# Mutating a helical minibinder against bacterial adenosylmethionine decarboxylase

Target, bacterial adenosylmethionine decarboxylase (possibly a single domain of it): MDDTGYHYLIDAHVKHPTLLLDASRLKNIFAEALEGFSVLNFVDHKFGEGGGVTGLFLLAESHCSYHTYPESAYIAIDVFTCGREPSEIVPKLIDSLDCEHHVIRYQRRGTCAIPRALHGEPQAHCVEV

Starting minibinder, 64 residues: SKERRRRIYERQLAAFKARLREDVEAYKEISGADDEEVEEEFEEFVAAVEEAFEEAIRKIDAEQ

Predicted complex (target, then binder):
């Protein structure tokens, strides 16, 4: 059974931090970037007046989430998919959020992320050779 | 398979809740808000997230 996920982690500073307080506008930006995917549900939350926004889009075997920190002009984005390559989403988001600086990390998640030498071994010890 | 999809969603939910806990602790530290009020707000949002996951699972099950 293949349990591999594809995980893009995006850390960005946006040019206009007031965007990061606007839950409705953020939802629209992410919904547009996800247009090619089947969105099954969406929830968001704003922590207190002036606090950041957290949003979550649930897709078929996938999700996209964002957490904003308006005081630092910073947004953290996670795009996690199985099966469908999500690379088209990332450029759309960076453009629509008007990012000033960004870092993109990509990693695989699941059993394949564990070095083969460690499979089946307790965390407490390592066996050489 | 439906079992594999449910396990994926369960892992996603757990990871998302852990991230939300981090957000709540950061908010308490910055805001000076009453811890009890913030925890209530967090619990309400977690419930909404859990319902969203269950609804997504129901939609997948209904498709076939």
């Amino acid at each position: 059974m293949d349990d591999t996920g594809y995980h893009y982690l995006i850390d960005a500073h946006v040019k206009h931090p007031t965007l990061l307080l606007d839950a409705s506008r953020l939802k629209n930006i992410f919904a547009e970037a996800l247009e090619g995917f089947s969105v099954l549900n969406f929830v968001d939350h704003k922590f207190g007046e002036g606090g950041g926004v957290t949003g979550l889009f649930l897709l078929a075997e996938s999700h996209c989430s964002y957490h904003t920190y308006p005081e630092s002009a910073y947004i953290a984005i996670d795009v996690f998919t199985c099966g469908r390559e999500p690379s088209e989403i990332v450029p759309k988001l960076i453009d629509s959020l008007d990012c000033e600086h960004h870092v993109i990390r990509y990693q695989r998640r699941g059993t394949c992320a564990i070095p083969r030498a460690l499979h089946g071994e307790p965390q407490a010890h390592c066996v050489e050779v | 398979s439906k079992e594999r999809r449910r396990r994926i969603y369960e892992r996603q939910l757990a990871a998302f809740k852990a991230r939300l806990r981090e957000d709540v602790e950061a908010y308490k530290e910055i805001s000076g808000a009453d811890d009890e009020e913030v925890e209530e707000e967090f619990e309400e949002f977690v419930a909404a997230v859990e319902e969203a996951f269950e609804e997504a699972i129901r939609k997948i099950d209904a498709e076939q």

The site consisted mostly of target strands and their neighbouring loops, against which the binder laid two helices. Target Val43, Leu56 and Leu58 offered a hydrophobic surface, His67, Tyr69 and Asp78 formed a more polar patch, and Phe47 projected from a loop.

On the binder's first helix, Phe16 rested against target Leu56 and Ser65, Arg19 formed a salt bridge with target Asp78, and Asp23 hydrogen-bonded to target His67 and Tyr69. On the second, Phe45, Ala52 and Phe53 covered parts of the hydrophobic surface. All structures and binding effects described here were computed, and none was measured in a laboratory.

## Trial 1: D23T

With D23T, predicted affinity rose over the starting design. On the first helix, threonine kept the hydrogen bonds that aspartate had made to target His67 and Tyr69. It also touched target Phe47, as binder Leu20 now did. Threonine pairs a hydroxyl with a methyl group, which plausibly suited a spot that was both polar and aromatic, and it avoids the cost of partly burying a charge. The mutation was carried forward.

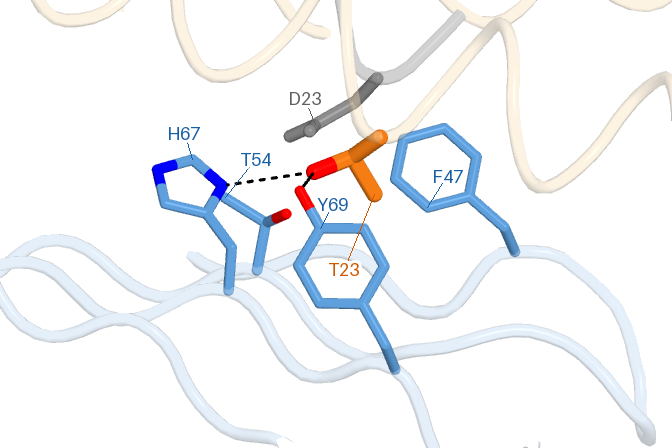
D23T, with the old side chain in gray, the new one in orange, and target Phe47, Thr54, His67 and Tyr69 in blue. Each close-up shows one of several predicted models, with close polar atoms joined by dashes; the text follows the consensus of the predictions, so the two can differ.

## Trial 2: R4M

R4M ranked about the same as the best design so far. Binder Arg4, near the start of the first helix, lay against target Asp3 at this stage, whereas methionine only grazed it. Losing a positive charge beside an acidic loop had no evident cost, suggesting that this contact contributed little. Arginine stayed.

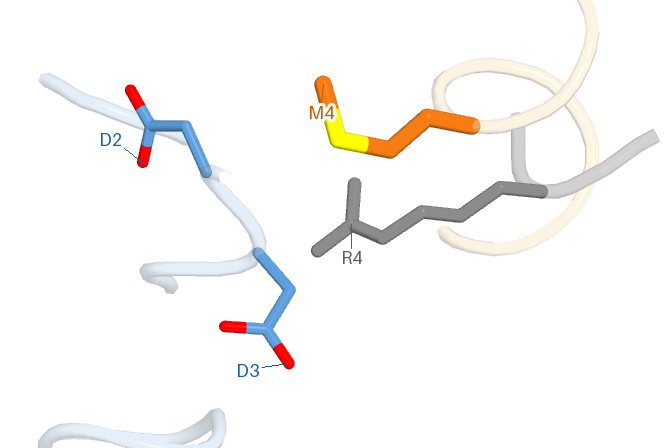
R4M beside target Asp2 and Asp3.

## Trial 3: F45A

Predicted affinity fell with F45A. From the second helix, the phenyl ring had spanned target Val43, Asp44, His45 and Thr54, while alanine reached only His45. Binder Glu41 also lost its hydrogen bond to target His45, though it gained contact with target Phe47. A methyl group was probably too small to cover this stretch of strand surface, and Phe45 was retained.

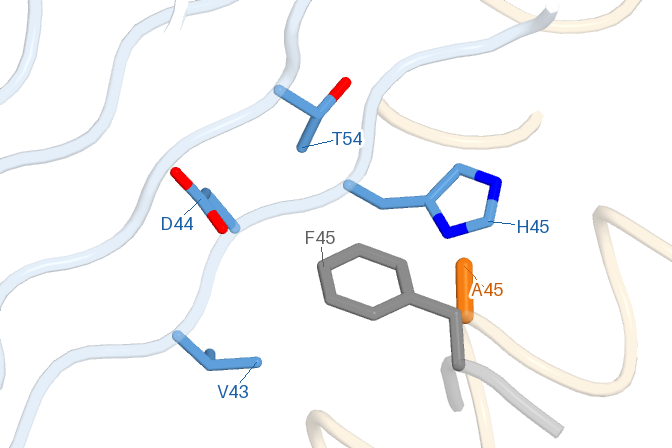
F45A with target Val43, Asp44, His45 and Thr54.

## Trial 4: F16M

The F16M variant ranked worse and was dropped. Binder Phe16, midway along the first helix, had touched target Thr54, Leu56, Ser65 and His67. Methionine held only Leu56 and Ser65, and binder Leu20 and Thr23 both lost contact with target Phe47. Since methionine is also hydrophobic, the breadth and rigidity of the ring were the likely advantage.

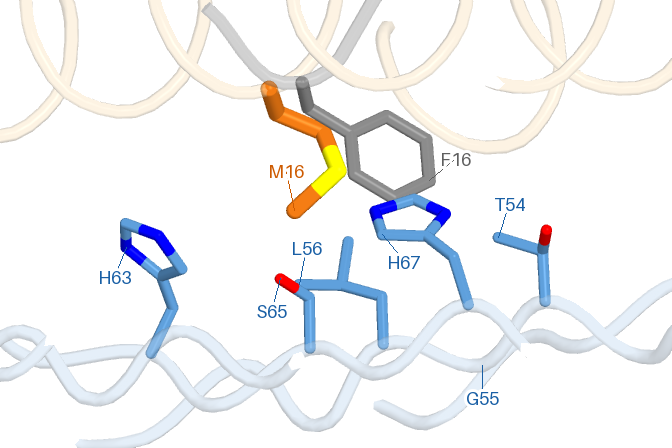
F16M among target Thr54, Leu56, His63, Ser65 and His67.

## Trial 5: Q12L/F45Y/E55Y

Together, Q12L/F45Y/E55Y gave lower predicted affinity. Binder Leu12 touched target His63 and Phe80 but could not make glutamine's hydrogen bond to His63. Binder Tyr55 likewise replaced a hydrogen bond to target Asn41 with simple packing. Binder Tyr45 preserved the old ring's contacts and added hydrogen bonds to the backbone of target Val43 and Thr54.

The lost polar contacts, or the cost of stripping water from the new hydroxyl at position 45, may have outweighed the gains. No single mutation could be blamed, and none was kept.

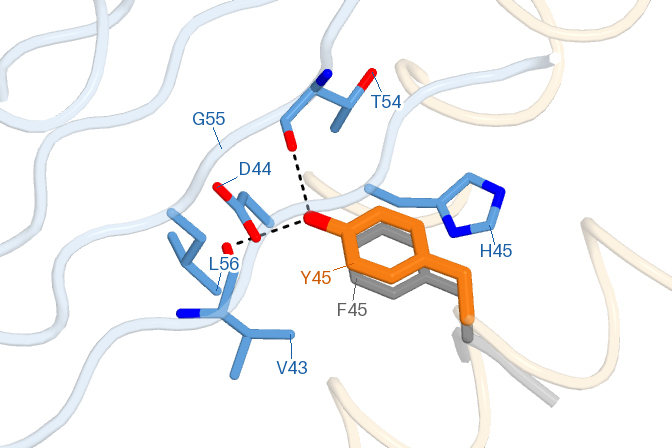
F45Y with target Val43, Asp44, His45, Thr54 and Leu56.

## Trial 6: R19H

R19H ranked worse than the best design so far. Histidine still lay against target His67, but the salt bridge from the first helix to target Asp78 disappeared. Being shorter and mostly uncharged at neutral pH, histidine is a poor stand-in for arginine opposite a carboxylate, which probably explained the drop. Other contacts shifted too, including loss of the hydrogen bond from binder Glu41 to target His45. Arg19 remained.

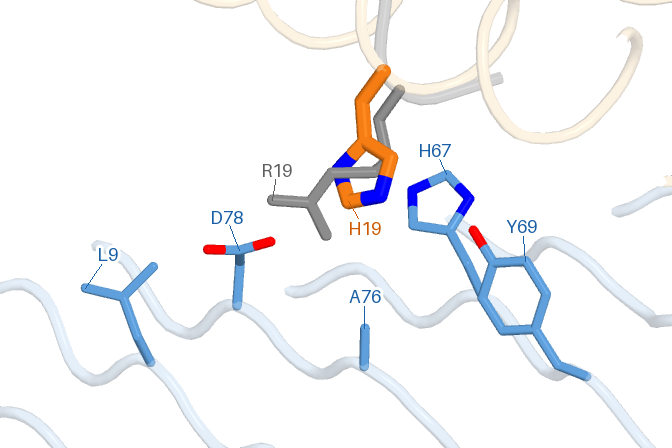
R19H near target His67, Tyr69, Ala76 and Asp78.

## Trial 7: R5M/T23L/E41K

Predicted affinity was lower for R5M/T23L/E41K. Binder Met5 touched target Glu61 as arginine had. Binder Leu23 met target His67 and Tyr69 without threonine's hydrogen bonds or its contact with target Phe47, and Lys41 on the second helix lacked glutamate's hydrogen bond to target His45.

Binder Phe16 and Leu20 also came away from target Thr54. The bulkier leucine may have displaced the first helix, but its effect was not isolated. The set was discarded.

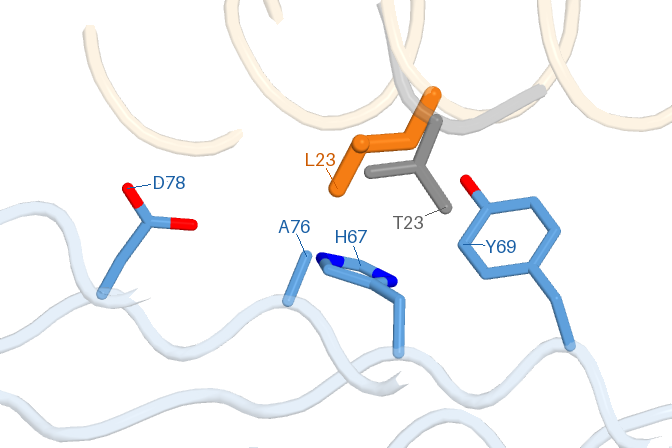
T23L, with the old binder laid onto the new pose, near target His67, Tyr69, Ala76 and Asp78.

## Trial 8: E22I

E22I left predicted affinity essentially unchanged. Both glutamate and isoleucine merely brushed target Tyr69 from the first helix. The position seemed too peripheral for a hydrophobic side chain to bury much surface, so the best design so far kept Glu22.

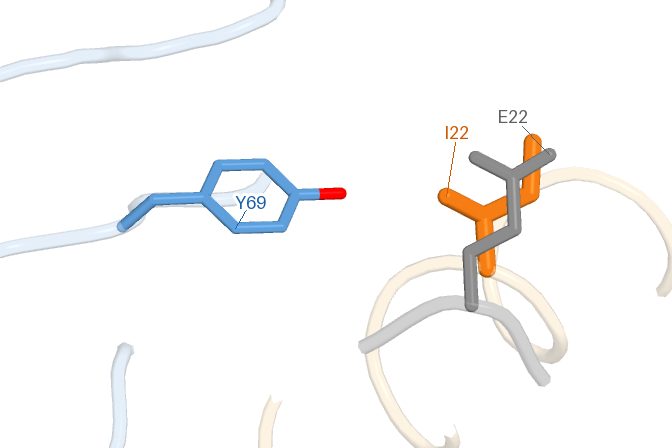
E22I next to target Tyr69.

## Trial 9: Y9V/F16T/E22F

The combination Y9V/F16T/E22F ranked worse, and the binder could not be placed reliably on the target, so its new contacts were unknown. Beforehand, binder Tyr9 and Glu22 had made only glancing contact, while Phe16 had been seated against target Thr54, Leu56, Ser65 and His67. Losing that ring was a reasonable suspect given F16M, although all three first-helix mutations could have contributed. They were not adopted.

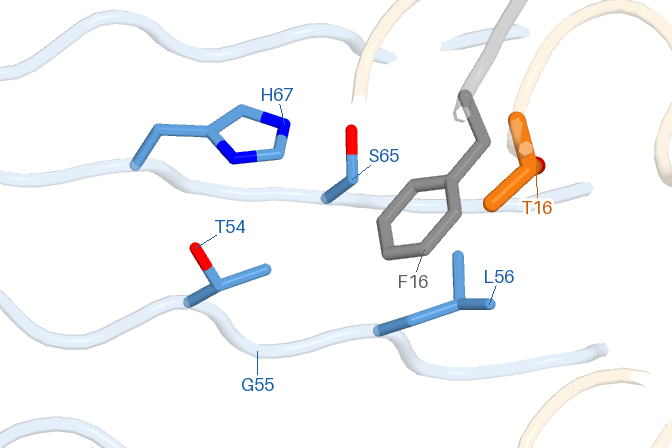
F16T with target Thr54, Leu56, Ser65 and His67.

## Trial 10: Y27Q

Predicted affinity held roughly steady with Y27Q. Late in the first helix, tyrosine had lain along target Phe47, Gly48 and Gly51. Glutamine kept the Phe47 contact and hydrogen-bonded to the backbone of target Gly52. Glycine-rich loops leave their backbone accessible, so a polar interaction may have compensated for the reduced packing. Tyr27 stayed in the binder.

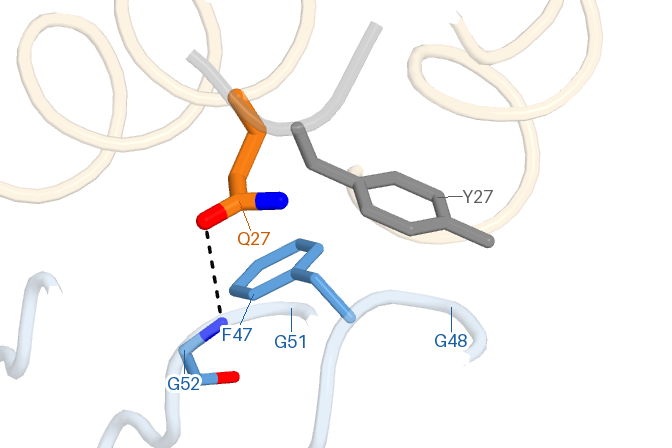
Y27Q against target Phe47, Gly48, Gly51 and Gly52.

## Trial 11: A48R

A48R ranked better and joined D23T in the best design so far. Alanine on the second helix had scarcely reached target Val43, whereas arginine extended to hydrogen-bond with the backbone of target Asp44. The backbone of binder Ala52 also gained a hydrogen bond to target Asn41, while binder Arg5 lost contact with target Glu61. A longer, polar side chain may have suited this strand, though the improvement need not have come from arginine's own hydrogen bond.

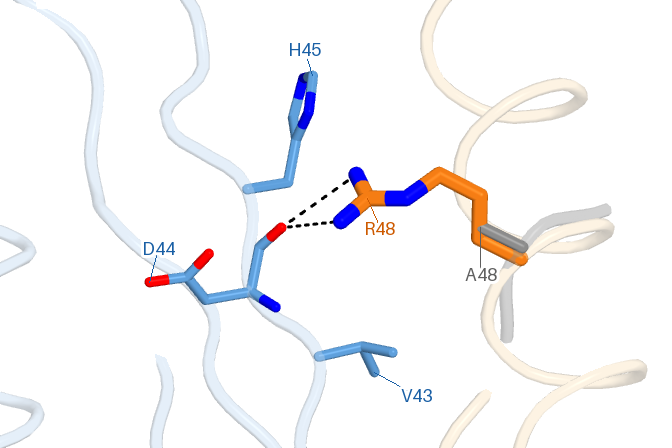
A48R alongside target Val43, Asp44 and His45.

## Trial 12: I8M

I8M made no clear difference to the ranking. Early in the first helix, isoleucine had only skimmed target Glu61 and Cys82, and the longer methionine settled against both. The extra contact may have been too exposed to repay the cost of ordering a flexible side chain. The mutation was not carried forward.

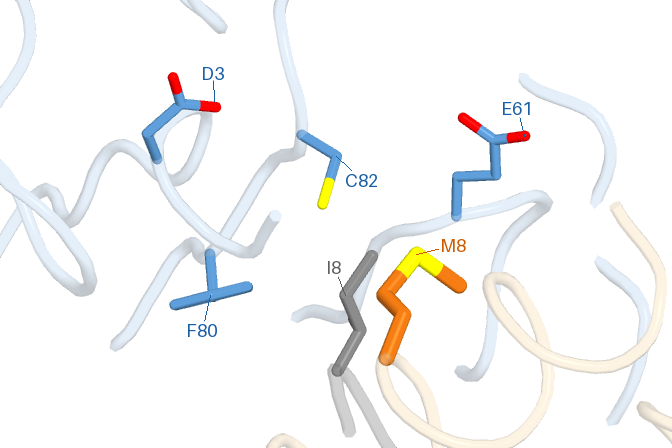
I8M with target Asp3, Glu61, Phe80 and Cys82.

## Trial 13: I8M/Q12L/T23A

With I8M/Q12L/T23A, predicted affinity stayed about level. Binder Met8 now touched target Phe80. Binder Leu12 kept contact with target His63 and Phe80 but gave up hydrogen bonds to His63 and the Glu61 backbone. Binder Ala23 remained against target His67 and Tyr69, losing its hydrogen bonds to them and the contact with target Phe47.

Either those hydrogen bonds were worth little overall, or added hydrophobic burial offset their loss. A hydroxyl at position 23 was apparently dispensable in this combination. None of the mutations was kept.

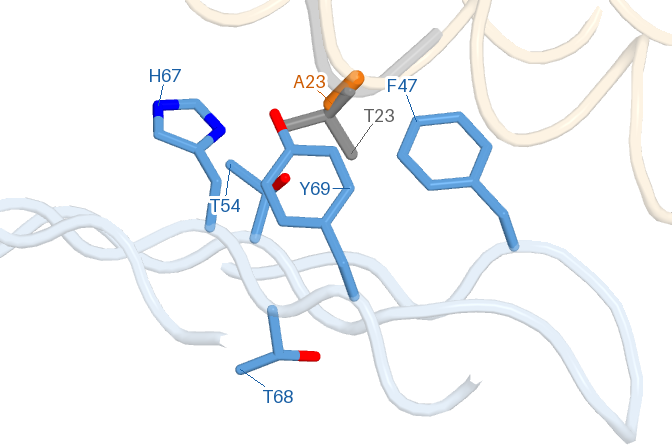
T23A with target Phe47, Thr54, His67 and Tyr69.

## Trial 14: I30Q/E37R/A52I

Predicted affinity rose sharply with I30Q/E37R/A52I, and all three mutations were carried forward. On the second helix, Ala52 had contacted only target Asn41, while isoleucine also reached target Val43 and Leu58. Gln30, in the binder's loop, touched target Glu71 as isoleucine had, and binder position 37 made no lasting contact with either side chain.

Elsewhere, binder Tyr9 gained contact with target Leu58, and binder Arg5 and Ile8 with target Glu61, while hydrogen bonds to target Asn41 and the Leu40 backbone were lost. Better filling of the hydrophobic surface by Ile52 was the most visible explanation, but it was not tested alone. The other mutations could have helped through loop behaviour or overall charge.

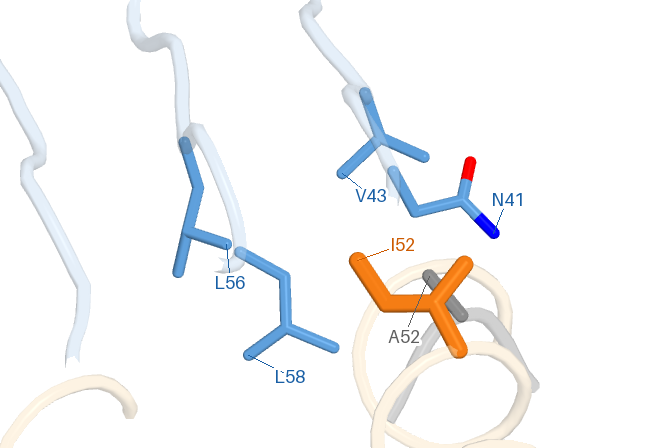
A52I with target Asn41, Val43, Leu56 and Leu58.

## Trial 15: I8M/T23V/D61E

I8M/T23V/D61E ranked worse and was set aside. Binder Met8 traded contacts with target Asp3 and Glu61 for Cys82, and binder position 61 had no steady partner before or after. Valine at binder position 23 touched target His67 but made neither of threonine's hydrogen bonds to His67 and Tyr69. Binder Tyr27 also lost its hold on target Gly52.

Valine resembles threonine with a methyl in place of the hydroxyl, so it may have crowded polar target groups without satisfying them. The earlier neutral result for I8M pointed toward T23V without isolating it.

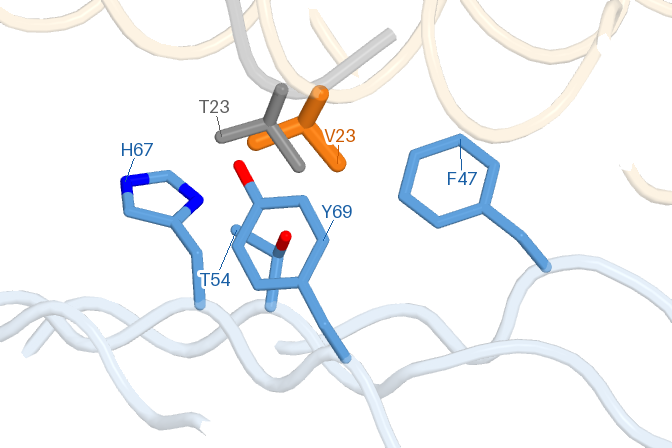
T23V near target Phe47, Thr54, His67 and Tyr69.

## Trial 16: R48N

The ranking was about the same after R48N. Asparagine made no persistent target contact, so the hydrogen bond to the backbone of target Asp44 was gone, and binder Gln30 also left target Glu71. That bond therefore seemed unnecessary in this design, and contacts alone did not explain arginine's earlier advantage over alanine. Arg48 was retained.

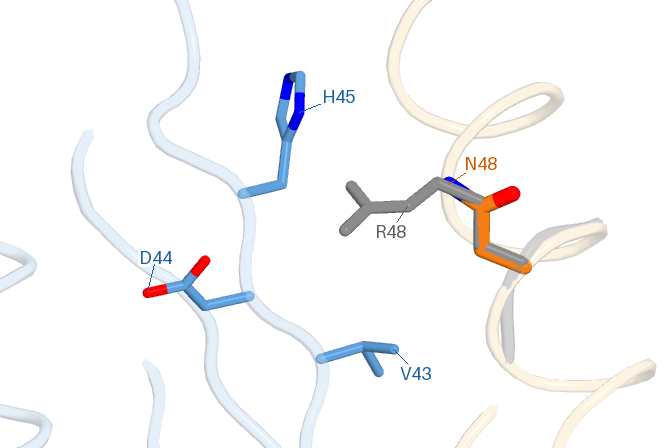
R48N beside target Val43, Asp44 and His45.

## Trial 17: R48A/V49P/E55R

Predicted affinity fell with R48A/V49P/E55R, all on the second helix. Binder Ala48 touched target Val43 instead of bonding to the Asp44 backbone, and binder Pro49 sat more closely against target Val43 and Leu56 than valine had. Binder Arg55, like glutamate, hardly reached target Asn41.

Farther away, binder Tyr27 lost its hydrogen bonds to the backbone of target Gly52 and Thr68. Proline lacks the amide hydrogen that a helix relies on, so distortion was plausible, though the return to Ala48 could also have contributed. The set was rejected.

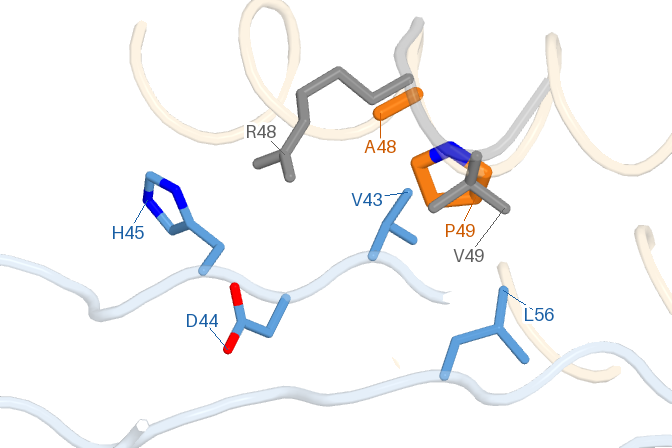
R48A and V49P with target Val43, Asp44, His45 and Leu56.

## Trial 18: I52L

I52L ranked on a par with the best design so far. Leucine preserved isoleucine's contacts with target Asn41, Val43 and Leu58 and added Phe42. This surface appeared to accept either branching pattern in an aliphatic side chain of that size. Ile52 stayed.

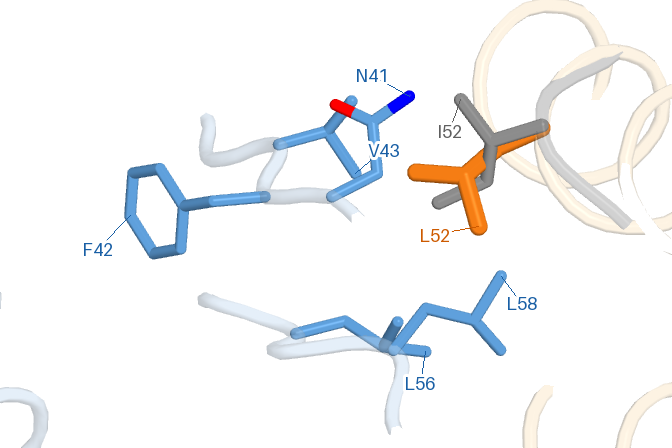
I52L with target Asn41, Phe42, Val43, Leu56 and Leu58.

## The final design and what the target favored

The overall best design carried D23T/I30Q/E37R/A48R/A52I. It ranked far better than the start, and its interface was predicted with confidence.

Final sequence: SKERRRRIYERQLAAFKARLRETVEAYKEQSGADDERVEEEFEEFVARVEEIFEEAIRKIDAEQ

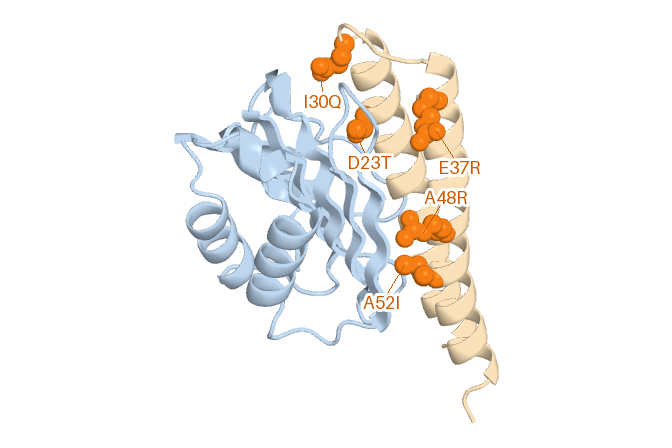
The whole final complex, with the target in pale blue, the binder in pale orange and the side chains that differ from the start as orange spheres.

The predictions favored aromatic rings at binder positions 16 and 45, covering the target strands around Thr54, and arginine at position 19 to reach target Asp78. A single substitution at each lowered predicted affinity. At binder position 52, isoleucine and leucine served about equally against target Val43 and Leu58, although the large gain belonged to I30Q/E37R/A52I as a set.

At binder position 23, facing target His67 and Tyr69, the predictions favored threonine over aspartate. Alanine was tolerated in one combination, while sets containing valine or leucine ranked worse, suggesting a need for a side chain that is either very small or neutral and able to hydrogen-bond. Binder position 48 favored arginine over alanine but later accepted asparagine, and position 27 accepted tyrosine or glutamine.

Hydrophobic substitutions at binder positions 4, 8 and 22 brought no predicted benefit on their own. The results argued most directly against removing the central rings or the Arg19 salt bridge, and more tentatively against nonpolar bulk at position 23 or proline within the second helix.